# Strand, helix and chain end: a minibinder on a bacterial cupin

The target is a cupin type-2 domain-containing protein from Bacteria, and the binder is a 68-residue minibinder.

Target sequence: MPDWGSLEWLASRQIGNAENLTLGRVVIKPGKANPHHGHRNCQELLYLLRGRLEHTIGDRTVVQAAGETVAIPAGVFHHALNIGEEDADMIVAYDAGERDFVREDQG

Starting binder sequence: GRMLFEMAEDGVNATTEMPDFELEVFVDEDGNYEVEVLRESDDRAEMQRALERFVDIARRLLENGEFI

Predicted complex (target, then binder):
């Protein structure tokens, strides 16, 4: 997997400072993306601090600019691509202490 | 505490800062890892369990792209 950016978990059950919540900060470099996937056990909120993301959420496509928040329901497959020319820097929150991860191409 | 994972060309650098210990771990593309203990806790079992969790997360990032 090439150098796509960074992931920082700030709160979770595994860290020990939250039982039912997960909080992270993610940086995605220009042109990089995650695989299509979903979280069965939690919703996701993604607050974009910097950059520009293109999301596929279910059968919809939406562009997210800095200062905006995208919400992804539990169990809905989604994908994010940094379509900007600078790092996409974001805060992610999940309503589970240990979020699950299900790739669409394996489900 | 926190867990930071920074992707590199040949693996992932993981830095974990917990109240009682601090580890630096590199996990390569094959899932092998190297660890450096920056601050050591008296609770060696807790450190070992934490190491196993960090390595598992790093492997899943490399194999499955498990971020956001």
């Amino acid at each position: 997997m090439p150098d796509w950016g960074s992931l920082e978990w700030l709160a979770s059950r595994q860290i020990g400072n939250a039982e039912n919540l997960t909080l992270g900060r993610v940086v995605i470099k220009p042109g990089k993306a995650n695989p299509h996937h979903g979280h069965r056990n939690c919703q996701e909120l993604l607050y974009l601090l910097r950059g520009r993301l293109e999301h596929t959420i279910g059968d919809r496509t939406v562009v997210q600019a800095a200062g905006e928040t995208v919400a992804i329901p539990a169990g809905v497959f989604h994908h994010a691509l940094n379509i900007g020319e600078e790092d996409a820097d974001m805060i992610v929150a999940y309503d589970a202490g240990e979020r699950d991860f299900v790739r669409e191409d394996q489900g | 505490g926190r867990m930071l994972f920074e992707m590199a060309e040949d693996g992932v650098n993981a830095t974990t800062e917990m109240p009682d210990f601090e580890l630096e771990v590199f996990v390569d593309e094959d899932g092998n890892y190297e660890v450096e203990v920056l601050r050591e806790s008296d609770d060696r079992a807790e450190m070992q369990r934490a190491l196993e969790r960090f390595v598992d997360i790093a492997r899943r990032l490399l194999e499955n792209g498990e971020f956001i």

All structures here are computed, not measured, and each effect on binding is likewise a computational call, based on how a structure prediction model scored the interface.

## The first strand and the chain end

The first step joined two edits, p.Leu62Gln and p.Glu66Lys. Binder Leu62, on the helix, made only slight contact with the target's Met1. Glu66, in the loop near the chain end, hydrogen-bonded through its backbone to the target's Arg99 and lay against the target's Phe101. The modelled interaction became much weaker, and the working design stayed as it was. The model no longer settled on a placement for the binder. Lysine brings a positive charge close to Arg99, a possible cause, but the two edits cannot be separated.

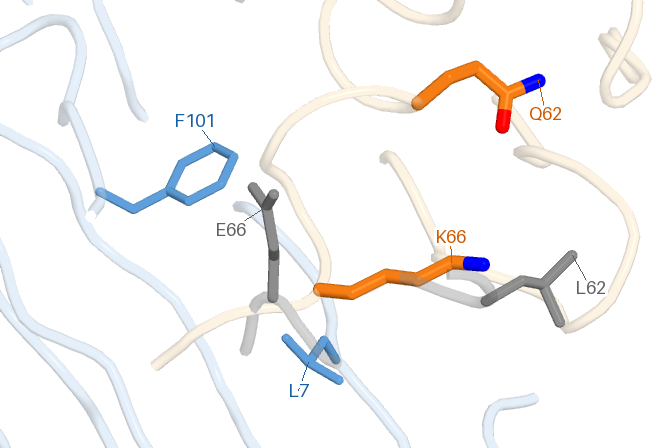
Edits p.Glu66Lys and p.Leu62Gln near the target's Leu7 and Phe101, with the old side chains gray, the new ones orange and the target's residues blue. Throughout, dashed lines are the polar contacts of just the one model drawn; the text counts only contacts that most of the models share.

The next step made one edit, p.Met3Tyr, on the binder's first strand. Met3 paired backbone to backbone with the target's Trp9, while its side chain touched the target's Gln14 and Ile15. The edit weakened the predicted binding and was not kept. Tyr3 held the backbone pairing and the Ile15 contact but lost Gln14, and binder Phe5 lost its side-chain contact with the target's Leu7. The larger, more polar side chain may have fitted poorly in this setting.

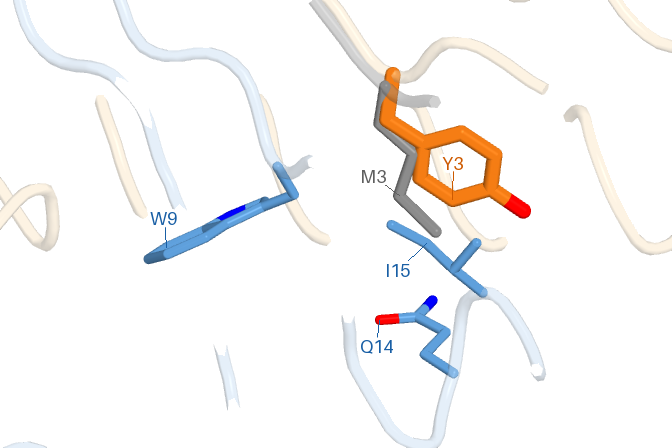
Edit p.Met3Tyr beside the target's Trp9, Gln14 and Ile15.

Then came p.Leu61Met together with p.Glu66Asn. Helix residue Leu61 rested on the target's Leu7, and Glu66 still had its contacts with Arg99 and Phe101. The modelled interaction was again far weaker, and the working design did not change. No reliable placement emerged, so there are no new contacts to compare. Asparagine lacks glutamate's charge, which may matter near Arg99, but either edit could be responsible.

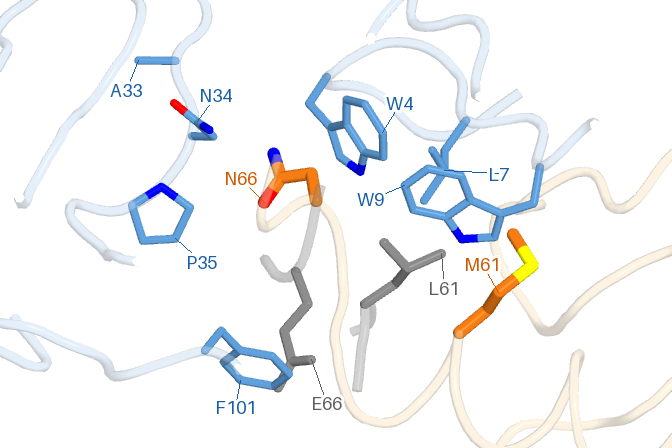
Edits p.Glu66Asn and p.Leu61Met among the target's Trp4, Leu7, Trp9, Ala33, Asn34, Pro35 and Phe101.

The following step was p.Ile68Leu, at the binder's last residue. Ile68 touched the target's Val26 and Asn34, and its backbone hydrogen-bonded to the target's His37, His39 and His78. The modelled interaction grew stronger, and Leu68 entered the working design. Its side chain kept both contacts and added the target's Leu46 and Met90; its backbone kept His37 and His39 but exchanged His78 for Tyr94. Leucine is the same size as isoleucine but branches differently, which probably let it reach more of this nonpolar surface.

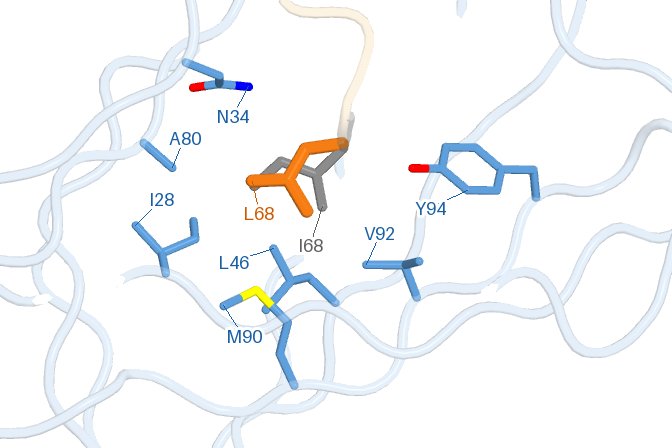
Edit p.Ile68Leu among the target's Ile28, Asn34, Leu46, Ala80, Met90, Val92 and Tyr94.

## The helix face and the strand edges

On the helix, p.Ile57His replaced a residue in only light contact with the target's Trp9 and Gln14. The predicted binding hardly moved, and the edit was not carried forward. His57 gained a hydrogen bond to Trp9. At the chain end, Leu68 regained a backbone hydrogen bond to His78 but lost its contact with Asn34. These small gains and losses may have offset one another.

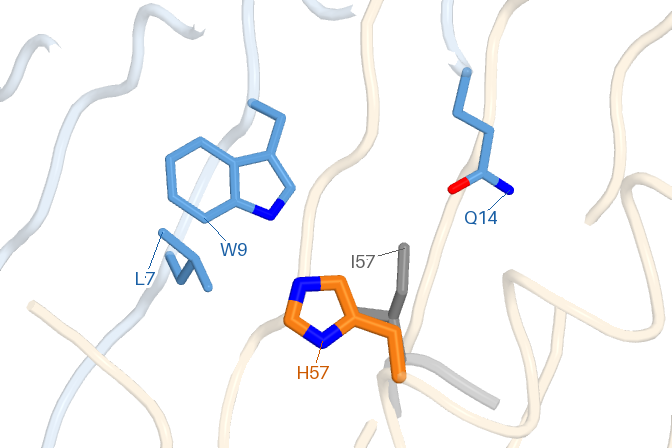
Edit p.Ile57His near the target's Leu7, Trp9 and Gln14.

Three edits came next: p.Arg2Lys, p.Glu6Asp and p.Glu63Leu. Arg2 formed a salt bridge with the target's Glu8, Glu6 lay lightly against the target's Gly5 and Ser6, and Glu63 made slight contact with the target's Arg103. The modelled interaction stayed level, and the working design was retained. Lys2 preserved the salt bridge, as its matching positive charge would allow, and Asp6 behaved like Glu6. Leu63 had no lasting contact, though neighboring Asn64 gained a hydrogen bond to Arg103.

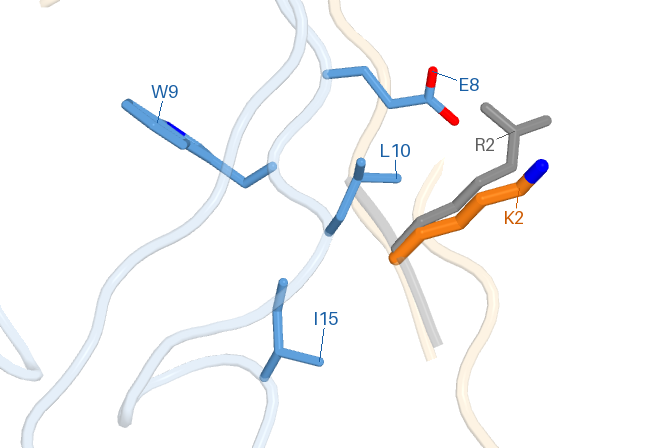
Edit p.Arg2Lys near the target's Glu8, Trp9, Leu10 and Ile15.

The edit p.Met18Pro fell on the binder's second strand, where Met18 touched the target's Ile15. Predicted binding dropped sharply, and Met18 stayed. The model could not place this variant dependably. Proline has no backbone hydrogen to donate and is a poor fit in most strands, so the strand itself may have been disturbed.

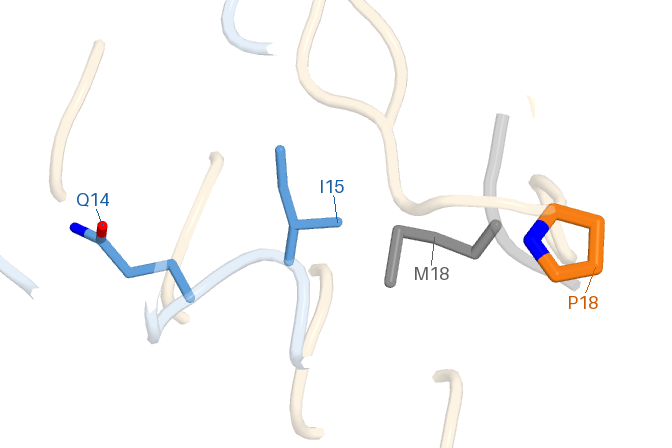
Edit p.Met18Pro, laid onto the earlier design's pose, near the target's Gln14 and Ile15.

At the chain end, p.Leu68Tyr put an aromatic residue where Leu68 met the target's Val26, Asn34, Leu46 and Met90 and used its backbone to bond His37, His39 and Tyr94. The modelled interaction weakened severely, and Leu68 was kept. No trustworthy pose remained. Tyrosine is bulkier than leucine and carries a polar hydroxyl, either of which may suit this largely nonpolar site badly.

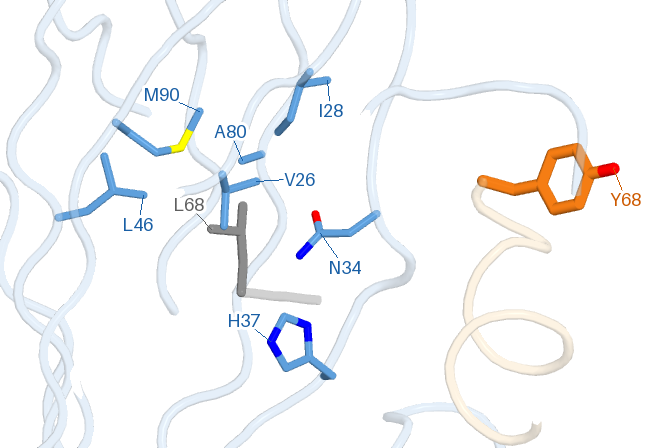
Edit p.Leu68Tyr, laid onto the earlier design's pose, among the target's Val26, Ile28, Asn34, His37, Leu46, Ala80 and Met90.

Another step combined p.Ala8Asp, p.Leu62Glu and p.Glu66Gly. Ala8 sat lightly against the target's Asp3 and Leu62 against Met1, while Glu66 held its backbone bond to Arg99 and its contact with Phe101. Predicted binding became far weaker, so none of the three was adopted. The binder's position was lost in the model. Asp8 would bring a negative charge toward Asp3, and Gly66 has no side chain to offer Phe101, but the share of each edit is unknown.

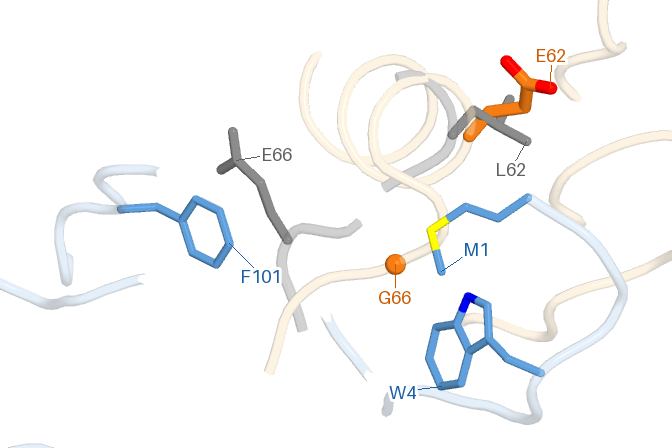
Edits p.Glu66Gly and p.Leu62Glu, laid onto the earlier design's pose, near the target's Met1, Trp4 and Phe101.

The pair p.Ile57Val and p.Phe67Met followed. Ile57 was the light neighbor of Trp9 and Gln14, while Phe67, in the terminal loop, touched the target's Trp4, Leu7, Ile28 and Asn34. The modelled interaction weakened, and both original residues remained. Val57 kept only a slight contact with Gln14, and Met67 lost Leu7. Losing the aromatic ring beside Trp4 is a plausible cause, though the pair was not split.

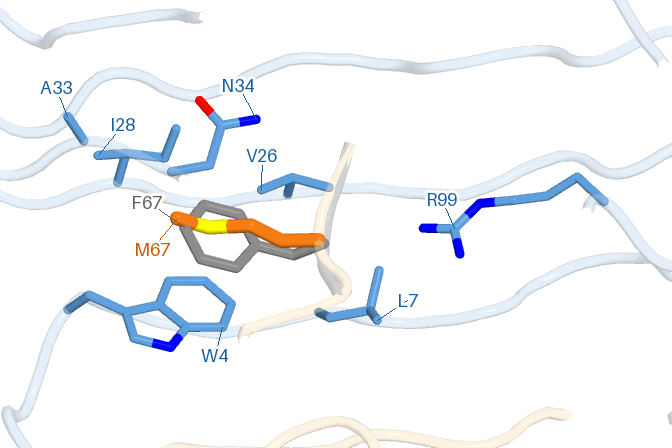
Edit p.Phe67Met among the target's Trp4, Leu7, Val26, Ile28, Ala33, Asn34 and Arg99.

Next, p.Met3Ser was joined by p.Gly65Tyr. Met3 paired with Trp9 through its backbone and touched Trp9 and Ile15 with its side chain; Gly65 lay lightly near the target's Met1, Asn34, Pro35 and Phe101. The result was a much weaker predicted interaction, and the working design stood. The model gave no dependable pose. Serine offers little nonpolar surface to Ile15, and tyrosine is far larger than glycine, so either change could have contributed.

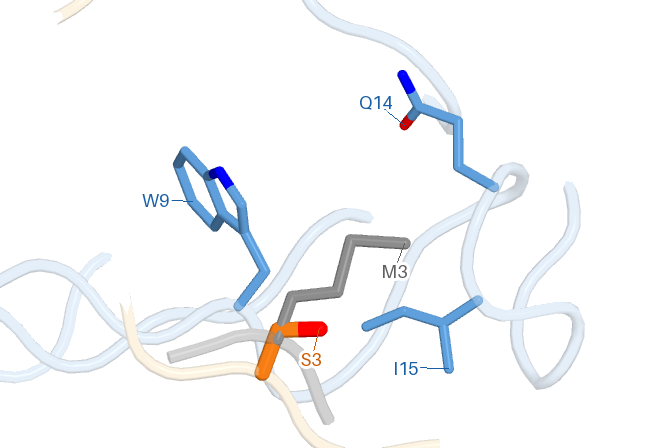
Edit p.Met3Ser, laid onto the earlier design's pose, near the target's Trp9, Gln14 and Ile15.

## The loops and the terminal aromatic

Two loop edits, p.Glu29Leu and p.Asp42Pro, changed residues with no lasting contact with the target. The modelled interaction became stronger, and both edits joined the working design. Leu29 now touched the target's Pro2, as did binder Met7, while Pro42 still touched nothing. Binder Glu9 also came close to the target's Asp3, a pairing of like charges. The new nonpolar contact at Pro2 may have helped, but the step does not show which edit mattered.

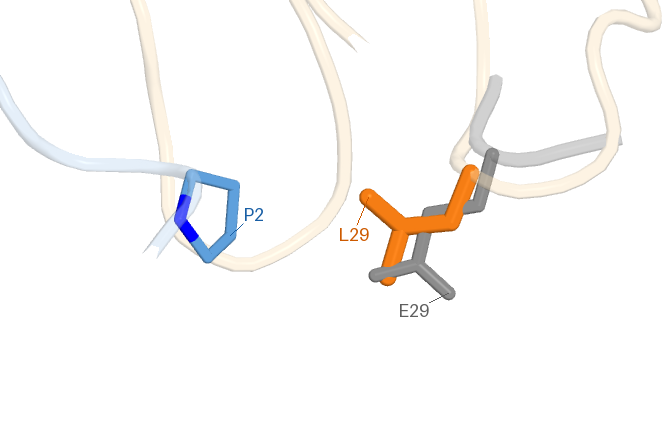
Edit p.Glu29Leu near the target's Pro2.

The step after that paired p.Leu4Ile with p.Phe67Leu. Leu4, on the first strand, rested on the target's Glu8. Phe67 touched Trp4, Ile28 and Asn34, with a backbone hydrogen bond to Asn34. Predicted binding fell by a large margin, and the edits were dropped. Yet Ile4 kept its contact, and Leu67 kept all of Phe67's and added Leu7 and Val26. The contacts therefore do not explain the loss; the missing aromatic ring is one possibility.

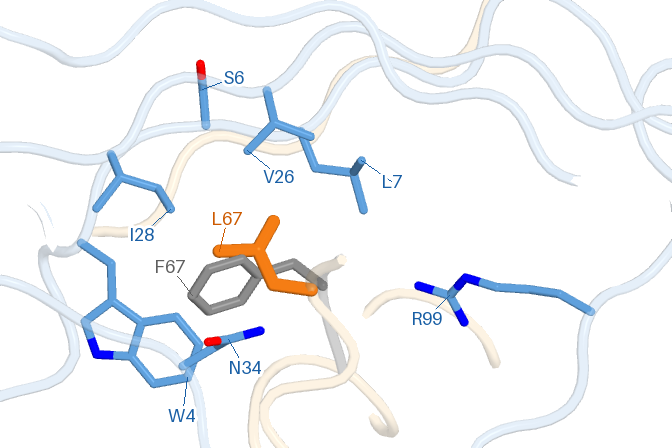
Edit p.Phe67Leu among the target's Trp4, Ser6, Leu7, Val26, Ile28, Asn34 and Arg99.

## Around the target's Gln14

Three edits arrived together: p.Met3Tyr, p.Arg53Asn and p.Phe54Val. Met3 had its backbone pairing with Trp9 and its contacts with Gln14 and Ile15, helix residue Arg53 touched Gln14, and Phe54 had no lasting contact. The modelled interaction strengthened, and all three edits were carried forward. Tyr3 now hydrogen-bonded to the backbone of Gln14, Asn53 hydrogen-bonded to Gln14, and Arg2 gained contacts with Glu8 and Leu10. Compact, polar Asn53 may have suited Gln14 and left room for Tyr3, which had done worse beside Arg53.

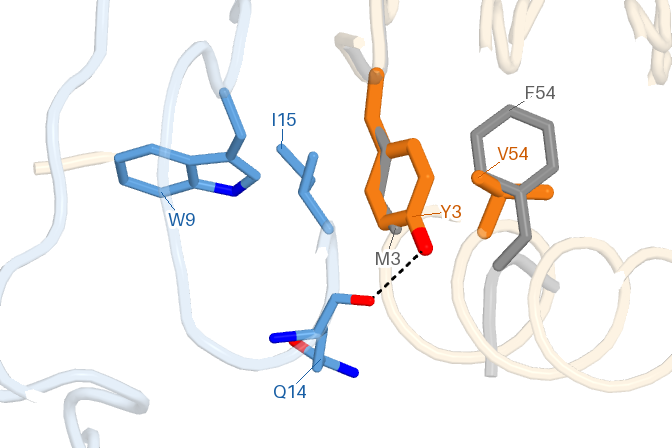
Edits p.Met3Tyr and p.Phe54Val near the target's Trp9, Gln14 and Ile15.

The next step, p.Asn53Arg, changed one of those residues alone. Asn53 both touched and hydrogen-bonded to Gln14. Predicted binding weakened, and Asn53 stayed. Arg53 still touched Gln14 but without the hydrogen bond; Tyr3 lost its bond to the Gln14 backbone, Arg2 its contact with Leu10, and Glu9 its contact with Asp3. The longer, charged side chain probably disturbed the arrangement around Gln14.

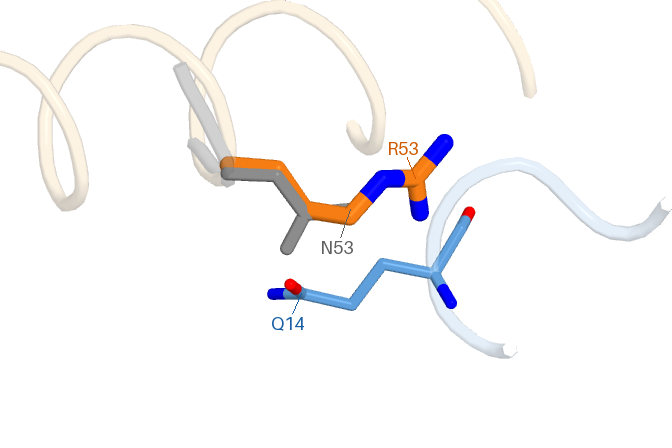
Edit p.Asn53Arg beside the target's Gln14.

Also on the helix, p.Arg44Glu reversed the charge of a residue with no lasting target contact. The modelled interaction was essentially unchanged, and the edit was not adopted. Glu44 touched nothing either, and only Glu9's contact with Asp3 disappeared. Distance from the target probably explains the small effect.

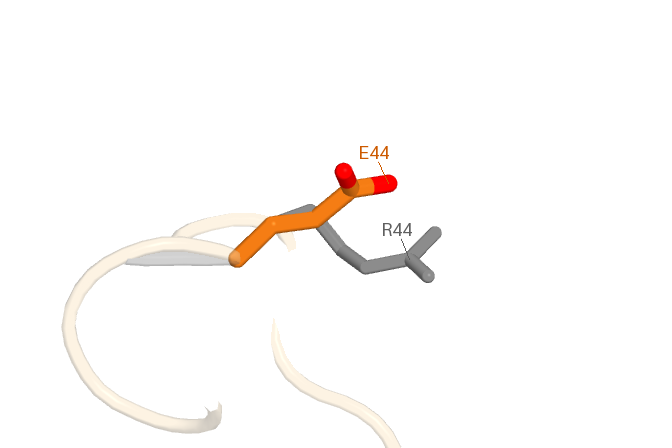
Edit p.Arg44Glu, with no target residue close enough to be drawn.

Another threefold step brought p.Gly1Ile, p.Glu9Arg and p.Asn53Tyr. Gly1 was in slight contact with the target's Leu10, Ile15 and Asn17, Glu9 touched like-charged Asp3, and Asn53 held Gln14. Predicted binding weakened, and the working design was unchanged. Arg9 did form a salt bridge with Asp3, and Phe67 gained Val26. However, Tyr53 lost the hydrogen bond to Gln14, Tyr3 lost its own bond there, and Arg2 lost its contacts with Glu8 and Leu10. Bulky Tyr53 may have disturbed this patch, as Arg53 seemed to, but the edits were not separated.

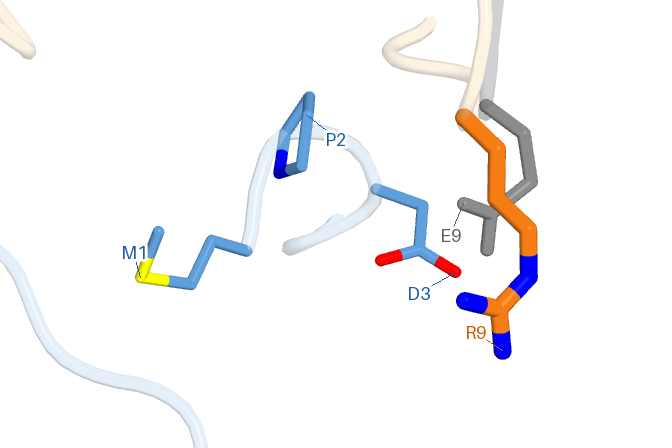
Edit p.Glu9Arg near the target's Met1, Pro2 and Asp3.

## A distant loop and the middle of the helix

In a loop, p.Pro19Asp replaced a residue with no lasting contact with the target. The modelled interaction stayed about the same, and Pro19 was kept. Asp19 made no contact either, which fits the flat result.

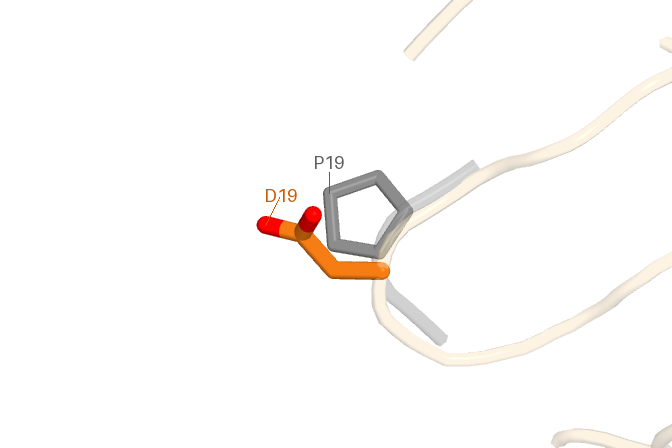
Edit p.Pro19Asp, with no target residue close enough to be drawn.

The edit p.Leu61Tyr returned to the helix residue resting on Leu7. The modelled interaction weakened greatly, and Leu61 remained. Tyr61 kept Leu7 and even gained a hydrogen bond to Trp9, but Met7 lost Pro2 and Glu9 moved away from Asp3. The bulk of tyrosine may have shifted the binder's neighboring strand.

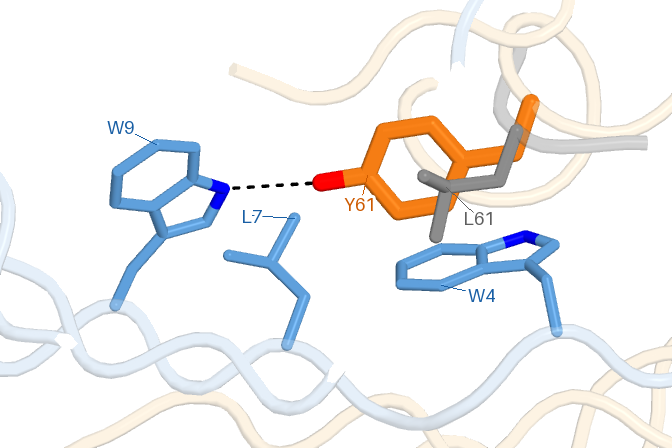
Edit p.Leu61Tyr near the target's Trp4, Leu7 and Trp9.

The working design at this point was the overall best, with a much stronger predicted interaction than the start. It carries p.Met3Tyr, p.Glu29Leu, p.Asp42Pro, p.Arg53Asn, p.Phe54Val and p.Ile68Leu.

Final binder sequence: GRYLFEMAEDGVNATTEMPDFELEVFVDLDGNYEVEVLRESPDRAEMQRALENVVDIARRLLENGEFL

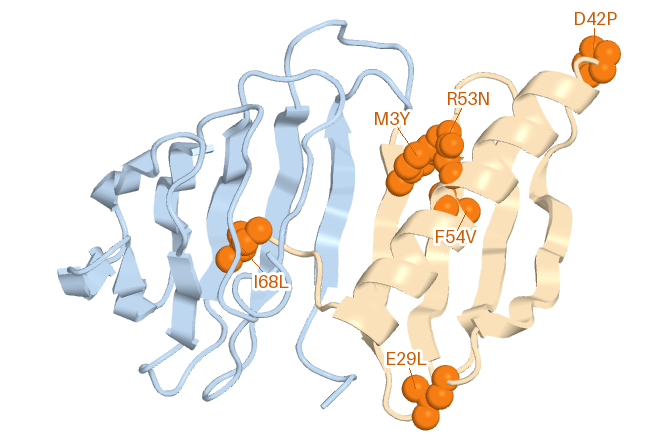
The whole final complex, with the target pale blue, the binder pale orange and the side chains that differ from the start shown as orange spheres.

## What this target wants from a binder

The predictions favor a first strand that pairs with the target's edge around Gly5, Leu7 and Trp9, with a positive charge at position 2 facing Glu8; arginine and lysine both kept that salt bridge. Tyrosine at position 3 is favored only in context: it did worse beside Arg53 and better when Asn53 and Val54 came with it. At position 53, small, polar asparagine is favored over arginine, and probably over tyrosine, next to Gln14.

Nonpolar side chains of the right size are favored at two places. Position 61 calls for leucine against Leu7, not tyrosine, and position 68 for leucine, which did better than isoleucine and far better than tyrosine. Phenylalanine looks preferable at 67, since methionine and leucine both accompanied losses, though never alone. Glutamate at 66 is also best left in place, with the same doubt. Proline is to be avoided at 18.

Leucine at 29 may help by meeting Pro2, but it was never tested apart from Pro42. Positions 19 and 44, far from the target, appear tolerant, as does 57 toward histidine. A new salt bridge or hydrogen bond was no guarantee of a stronger predicted interaction: those gained by Arg9 and Tyr61 came with weaker ones.